# Redesigning a nanobody against a putative quinol monooxygenase

Target, a putative quinol monooxygenase from Pontibacter: MLYIIGIIKIQSEAIETLLALFEPLVSATRLEPGCHRYEVHRTTSDPAVFIMMEEFQSEEDFQAHSQSEHFQKFASSIQPLLAEPLQIYITQQIF

Starting nanobody: EVQLVESGGGVVQPGGSLRLSCVASRIISRDDNMAWYRQTPGNQRDWLATIYPLDDKLYADSVKGRFTVSRDNAKNTVYLQMNSLRPEDTALYYCRDNRRGYWGQGTLVTVSS

The two are predicted to dock like this:
């Protein structure tokens, strides 16, 4: 099981655009055979900061996700809207 | 703190190729998030490509199919292979350590006949 944490800091004026872009990404990602969890969380302290909480069966399944059309389209679309570059952490559970 | 040094820029004819290198002062791992940007005078830096953890790659539409980002972790180096170069690719090219926010000083690419 591969655990992914993504941090998206968006420009304040682009929040509604990001919310609209999440919907097709999440819907398509949850249909991937290797996807066990795919959630978008917004921080309570900053409405422009979002946390992706993801679980994939394997590194191969995560790579299939990252190479998918739905992910590539999302990632490319948000690049000009970011306040800071996307942060992606590959993690494993230790407790 | 991280120092990034770009190299491999130069003058090339349209349709030519160049390979840029970005050498980091610390170990680059498969978990690092490294990017290439370019800048023309009077403009903001334009994002070109990012190499993410597990060597996943993302490209701007303007360079997709012509540019390839890669890394060699044994050499602490990120590369940008640029093919089918056009005059509009003339710019100062930067690499960036996205996780830590460091920029290199840049390497100049000039595409002219």
């Amino acid at each position: 099981m591969l655990y992914i944490i993504g941090i998206i800091k968006i420009q304040s004026e682009a929040i509604e655009t990001l919310l609209a872009l999440f919907e097709p990404l999440v819907s398509a990602t949850r249909l991937e055979p290797g996807c066990h969890r795919y959630e978008v969380h917004r921080t309570t302290s900053d409405p422009a900061v979002f946390i992706m909480m993801e679980e994939f069966q394997s590194e191969e399944d995560f790579q299939a996700h990252s190479q998918s059309e739905h992910f590539q389209k999302f990632a490319s679309s948000i690049q000009p809207l970011l306040a800071e570059p996307l942060q992606i952490y590959i993690t494993q559970q230790i407790f | 703190e991280v120092q990034l040094v770009e190299s491999g820029g130069g003058v090339v004819q349209p349709g030519g190729s160049l390979r840029l290198s970005c050498v980091a002062s610390r170990i680059i791992s498969r978990d690092d998030n490294m990017a290439w940007y370019r800048q023309t005078p009077g403009n903001q830096r334009d994002w070109l490509a990012t190499i993410y953890p597990l060597d996943d790659k993302l490209y701007a539409d303007s360079v997709k199919g012509r540019f390839t980002v890669s890394r060699d972790n044994a050499k602490n180096t990120v590369y940008l292979q640029m093919n089918s170069l056009r005059p509009e690719d003339t710019a100062l090219y930067y690499c960036r350590d996205n996780r830590r926010g460091y920029w290199g000083q840049g390497t100049l690419v000039t595409v002219s006949s």

The target site has a helical part (E59, F62, Q63, S66, Q67, F71, Q72, A75, S76, Q79), a strand part (L2, Q87, I88, Y89, I90) and a loop (P85, L86). All structures and binding outcomes here are predictions from modelling, not measurements.

Numbering is sequential along each chain and follows no antibody scheme. Every swap is in the binder, and each design is built on and compared with the baseline, the best design so far.

## Design 1

Q: Binder D31, in CDR1, has no steady target contact. What does D31Y do?

A: It is predicted to weaken binding. The variant cannot be placed reliably, and the contacts offer no explanation.

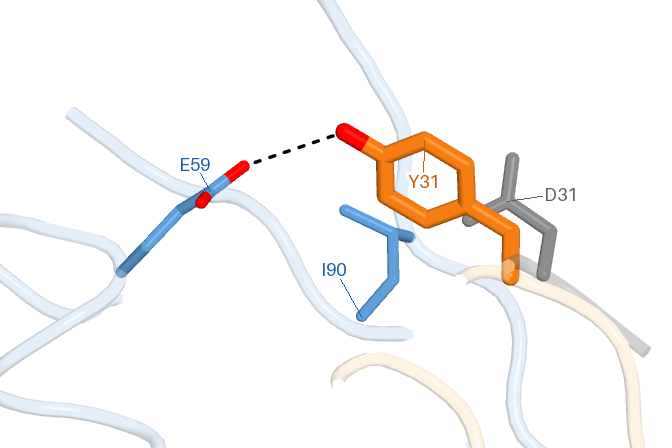
D31Y, with the old side chain gray, the new one orange, and target E59 and I90 blue. The close-ups each come from a single predicted structure, whose polar contacts are dashed; some don't hold up in repeat predictions, and the text doesn't count them.

## Design 2

Q: In CDR2, L54 rests against target E59, Q63 and I90, and its backbone hydrogen-bonds to Q63. How does L54Q fare?

A: Predicted affinity decreases sharply. No dependable pose emerges, but a polar amide may be a poor substitute for leucine beside target I90.

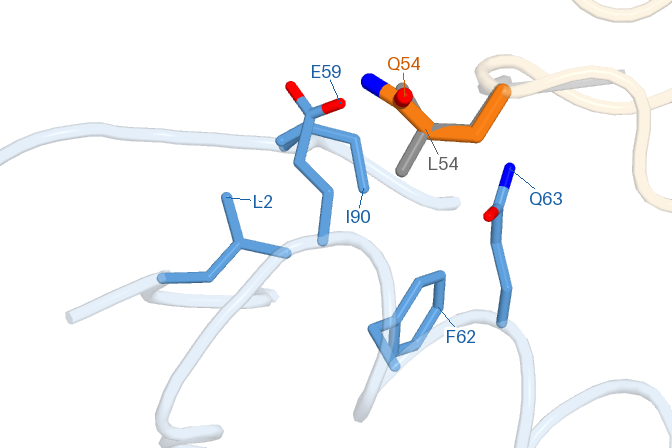
L54Q, overlaid on the baseline pose, near target E59, F62, Q63 and I90.

## Design 3

Q: Binder R30 (CDR1) forms a salt bridge with target E59, D31 has no steady partner, and L58 (CDR2) touches target Q72, A75 and Q79. What follows from R30Y, D31L and L58S?

A: The design ranks far lower, and its pose is uncertain. Losing charge or hydrophobic bulk could contribute, but the swaps cannot be separated.

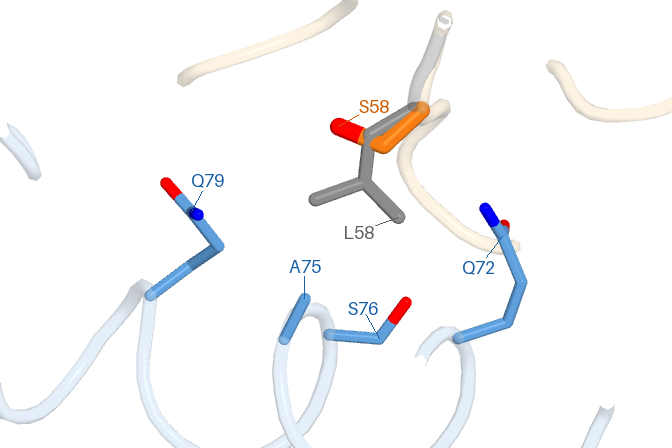
L58S, overlaid on the baseline pose, near target Q72, A75 and Q79.

## Design 4

Q: Binder Y52 (CDR2) hydrogen-bonds to target Q79 and touches I88, while L58 lies along the helix. R99 (CDR3) hydrogen-bonds to the target's I88 backbone and leans on Y89. What about Y52N, L58H and R99N?

A: The calculation strongly disfavors them and gives no trustworthy pose. Shorter or more polar side chains may give up packing in several places at once.

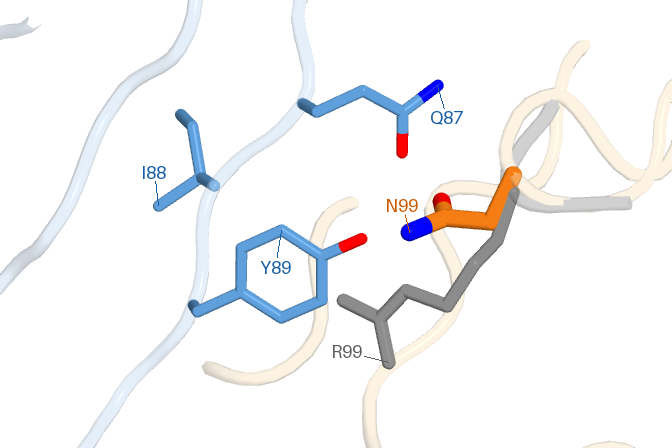
R99N, overlaid on the baseline pose, near target Q87, I88 and Y89.

## Design 5

Q: R99K keeps the positive charge where arginine meets target I88 and Y89. What is the result?

A: The predicted effect is negative. With the pose unresolved, the loss of arginine's broad hydrogen-bonding tip is only a tentative reason.

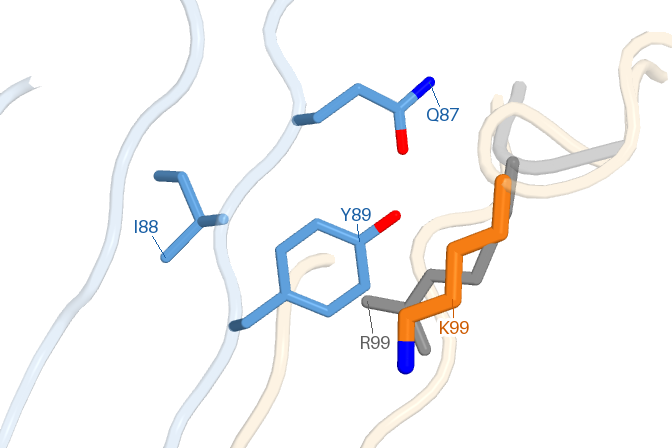
R99K beside target Q87, I88 and Y89.

## Design 6

Q: In CDR2, D56 touches and hydrogen-bonds to target S66. How does D56F compare?

A: It is predicted to strengthen binding and becomes the baseline. F56 nestles against target F62, S66, F71 and I88. Covering this largely hydrophobic patch probably outweighs losing the S66 bond, binder N33's bond to the target L86 backbone and binder L58's contact with target Q72.

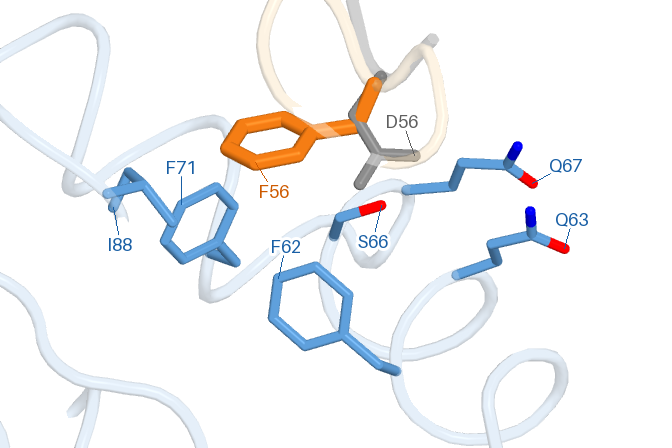
D56F among target F62, S66, F71 and I88.

## Design 7

Q: Binder L54 touches target E59 and I90, R96 (CDR3) touches target P85, and R99 now hydrogen-bonds to both target Q87 and the I88 backbone. What do L54R, R96W and R99Y do?

A: The design ranks lower. R54 gains a salt bridge with target E59 and W96 retains P85, but Y99 keeps only the packing against target Y89. The lost strand bonds may cost more than the salt bridge returns.

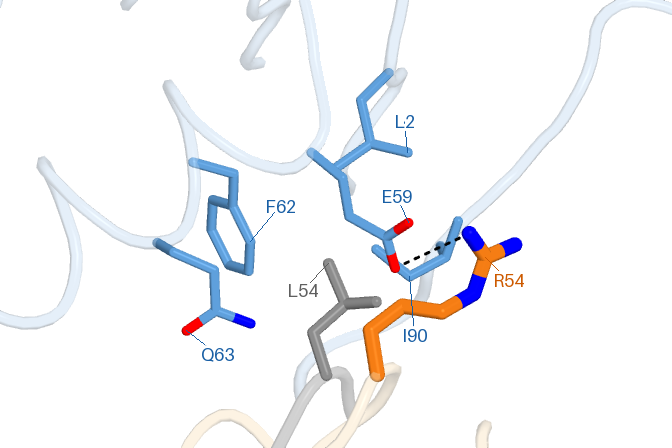
L54R near target E59, Q63 and I90.

## Design 8

Q: Binder F56 covers target F62, S66, F71 and I88, while binder Y59 (CDR2) grazes target S76. How do F56Y and Y59N fare?

A: Predicted affinity decreases. Y56 keeps only target S66 and F71, and N59 has no steady partner. The added hydroxyl may suit the hydrophobic patch poorly, though Y59N could also contribute.

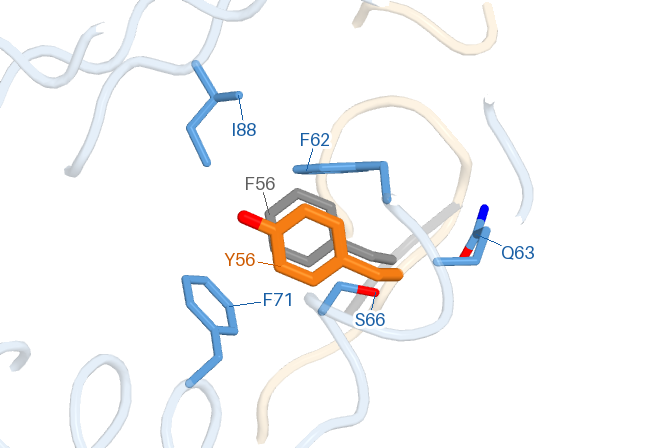
F56Y among target F62, S66, F71 and I88.

## Design 9

Q: In CDR1, N33 just brushes target Q87 and I88, while binder L58 touches target A75. What happens with N33Q and L58W?

A: The calculation favors the pair, and both carry forward. Q33 hydrogen-bonds to the target backbone at L86 and I88 and lies against Q87. W58 spreads over target A75, I78, Q79 and L86. Glutamine's extra reach plausibly helps, but neither swap is tested alone.

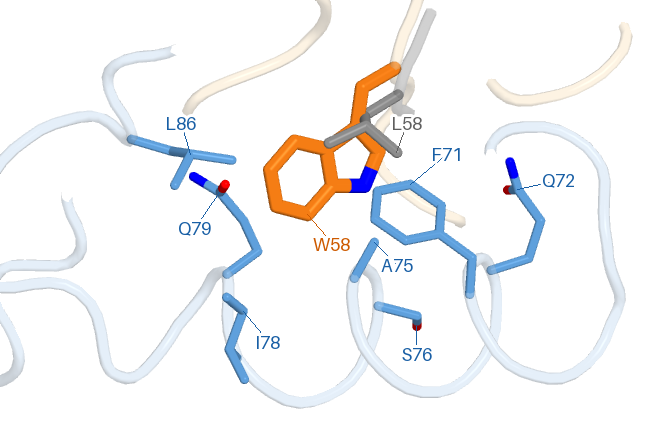
L58W against target A75, I78, Q79 and L86.

## Design 10

Q: Binder R30 forms a salt bridge with target E59. What does R30K do?

A: Predicted affinity is essentially unchanged, so the baseline stays. K30 makes no steady contact, and packing lapses between binder Y52 and target L86 and between binder W58 and target I78. The salt bridge seems to add little, perhaps because water competes for the charges.

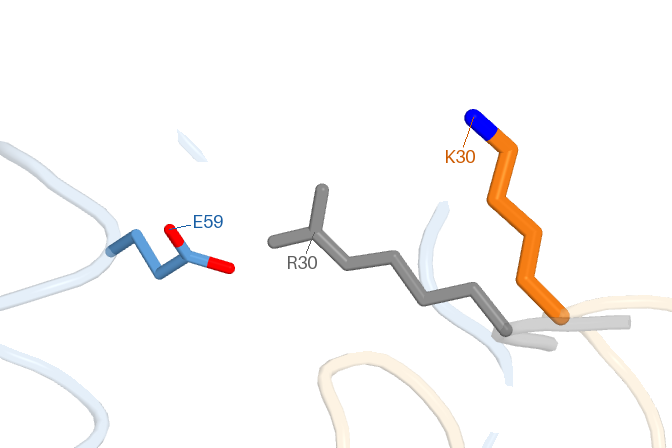
R30K near target E59.

## Design 11

Q: Binder S29 (CDR1) has no steady partner, R30 pairs with target E59, and W58 covers target A75, I78, Q79 and L86. How do S29T, R30K and W58L compare?

A: The design ranks higher and becomes the baseline. T29 and K30 have no steady contacts, L58 touches only target A75, and binder D61 loses a hydrogen bond to target S76. Meanwhile, binder F56 regains target F62 and binder R96 regains target P85. The smaller leucine may let the loops settle better, although its effect is not isolated.

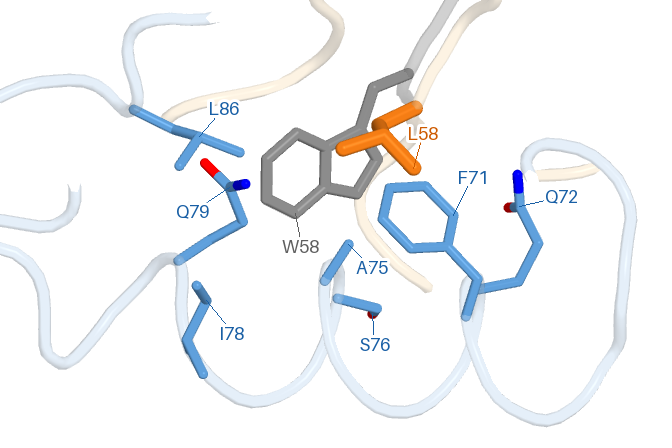
W58L against target A75, I78, Q79 and L86.

## Design 12

Q: Binder Y52 lies on target L86 and I88, F56 covers the hydrophobic patch, and R99 engages target Q87, I88 and Y89. What about Y52L, F56I and R99A?

A: The predicted effect is strongly negative. L52 only grazes target I88, I56 keeps just F62 and S66, and A99 has no steady contact. Binder Q33 and N98 also lose hydrogen bonds. Together, the smaller side chains probably fall short of the strand.

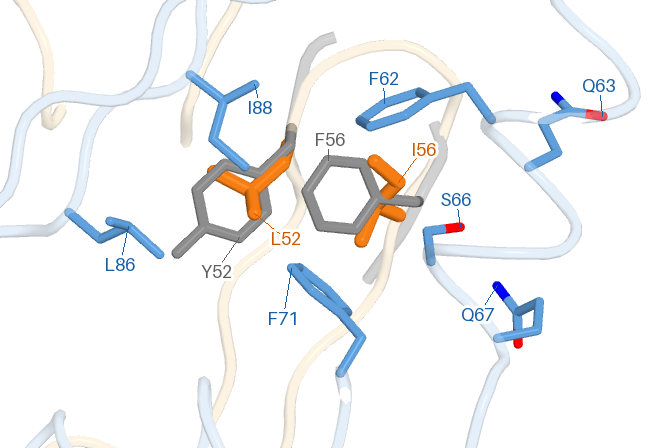
F56I and Y52L near target F62, S66, F71, L86 and I88.

## Design 13

Q: In CDR3, R96 and N98 both touch target P85, and the N98 backbone hydrogen-bonds to target Q87. What follows from R96S and N98Y?

A: They are predicted to weaken binding greatly. Y98 still meets target P85, but S96 does not, and binder Q33 and R99 lose their packing and hydrogen bond, respectively, with target Q87. The pair may disturb how CDR3 sits, and a new salt bridge from binder K30 to target E59 does not compensate.

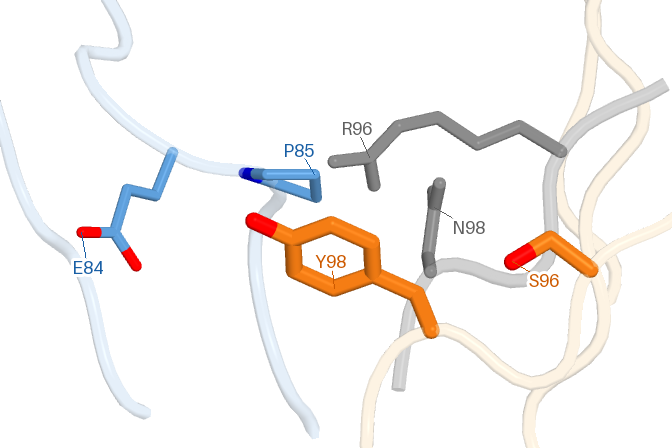
N98Y and R96S beside target E84 and P85.

## Design 14

Q: Binder Q33 hydrogen-bonds to the target backbone at L86 and I88, and R99 to target Q87 and the I88 backbone. How do Q33N and R99M fare?

A: The design ranks lower. N33 keeps only the I88 bond, and M99 simply rests on target Y89. A shorter amide and a side chain without hydrogen-bond donors likely thin the network along the strand.

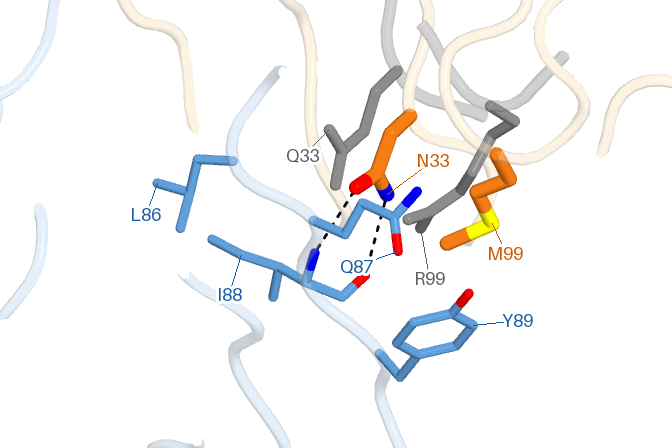
Q33N and R99M along target L86, Q87, I88 and Y89.

## Design 15

Q: Binder K30 has no steady partner, while F56 contacts target F62, S66, F71 and I88. What do K30R and F56N do?

A: The calculation disfavors them. R30 restores the salt bridge with target E59, while N56 touches and hydrogen-bonds to target S66 alone. Since exchanging arginine and lysine matters little in design 10, the uncovered hydrophobic patch is the likelier cause.

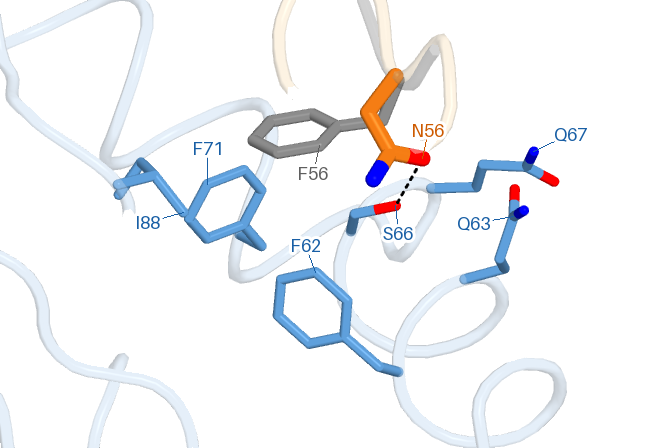
F56N among target F62, S66, F71 and I88.

## Design 16

Q: Binder L54 touches target E59, F62 and I90, next to the patch under F56. What happens with L54F and F56L?

A: Predicted affinity decreases steeply. F54 adds target L2 but loses the backbone bond to Q63, and L56 gives up target F62 and I88. Both positions remain hydrophobic, which suggests that shape matters too.

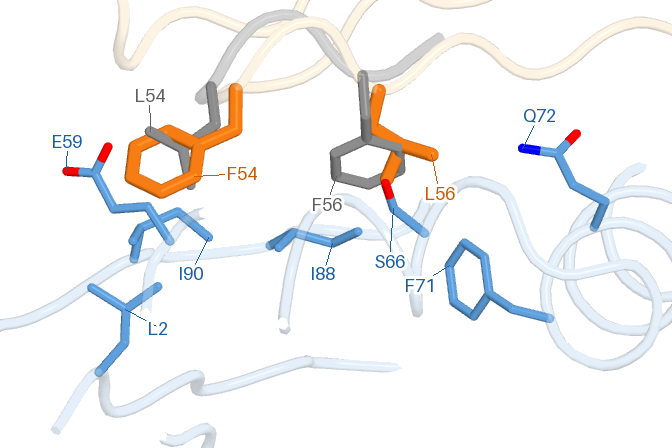
L54F and F56L near target L2, E59, S66, F71, I88 and I90.

## Design 17

Q: Binder Y52 contacts target L86 and I88, L54 contacts target E59, F62 and I90, and binder Y59 skims target S76. What about Y52L, L54N and Y59S?

A: The design ranks much lower. L52 keeps target I88, while N54 and S59 make only glancing contacts. The pose shifts, moving binder F56 off target S66 and F71 and onto E59, Q63 and I90. Its CDR2 neighbours may therefore help hold the ring in place.

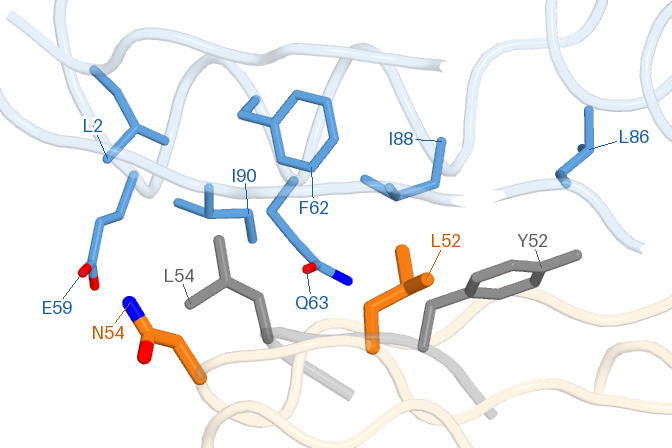
L54N and Y52L near target E59, F62, L86, I88 and I90.

## Design 18

Q: Binder L58 touches target A75, and R99 engages target Q87, I88 and Y89. How do L58V and R99K compare?

A: The predicted effect is about neutral, and the baseline stays. V58 touches target A75 and S76. K99 loses the hydrogen bond to target Q87, but keeps the I88 backbone bond and lies against Q87 and Y89. Given design 5, tolerance for lysine seems to depend on the surrounding interface.

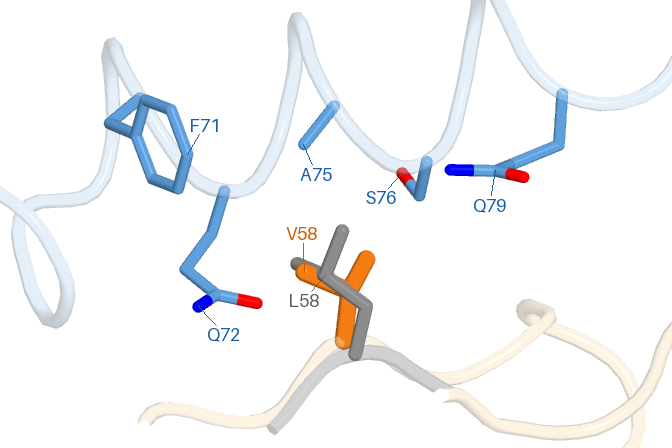
L58V near target Q72, A75, S76 and Q79.

## Design 19

Q: Binder L54 sits against target E59, F62 and I90, with a backbone hydrogen bond to Q63. What does L54P do?

A: It is predicted to weaken binding. P54 keeps the same packing partners but loses the Q63 bond, plausibly because proline constrains the backbone and lacks an amide hydrogen.

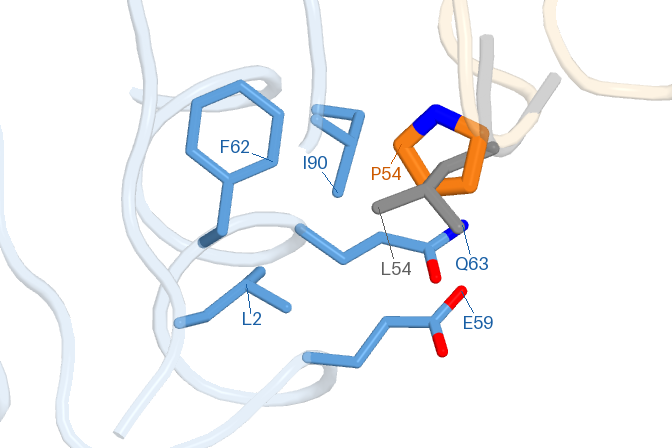
L54P near target E59, F62, Q63 and I90.

## What this target wants

Design 11 is the best overall, ranking far above the start with a confidently predicted interface. It carries S29T, R30K, N33Q and D56F, with position 58 back at leucine.

Final nanobody: EVQLVESGGGVVQPGGSLRLSCVASRIITKDDQMAWYRQTPGNQRDWLATIYPLDFKLYADSVKGRFTVSRDNAKNTVYLQMNSLRPEDTALYYCRDNRRGYWGQGTLVTVSS

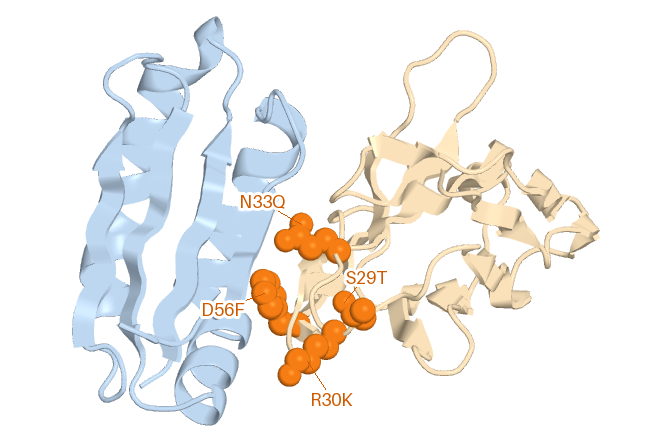
The final complex, with the target pale blue, the binder pale orange and side chains that differ from the start as orange spheres.

The predictions favor a closely fitted hydrophobic CDR2. Phenylalanine at binder position 56, over target F62, F71 and I88, is the only gain shown by a lone swap. Beside it, leucine at 54 combines nonpolar packing with a backbone bond to target Q63. Aromatic Y52 covers target L86 and I88, and a modest aliphatic side chain appears sufficient at 58.

Along the target's strand, the predictions favor long hydrogen-bond donors: glutamine at binder position 33 and arginine at 99, where lysine is tolerated in one setting. Binder R96 and N98 are best kept against target P85. Much of this evidence comes from combined swaps.

The calculation disfavors designs with polar residues, proline or phenylalanine at 54, polar or aliphatic residues at 56, smaller residues at 52, or a side chain at 99 that cannot bond to the strand. Salt bridges to target E59 appear to offer little, and are no substitute for hydrophobic fit and backbone hydrogen bonds.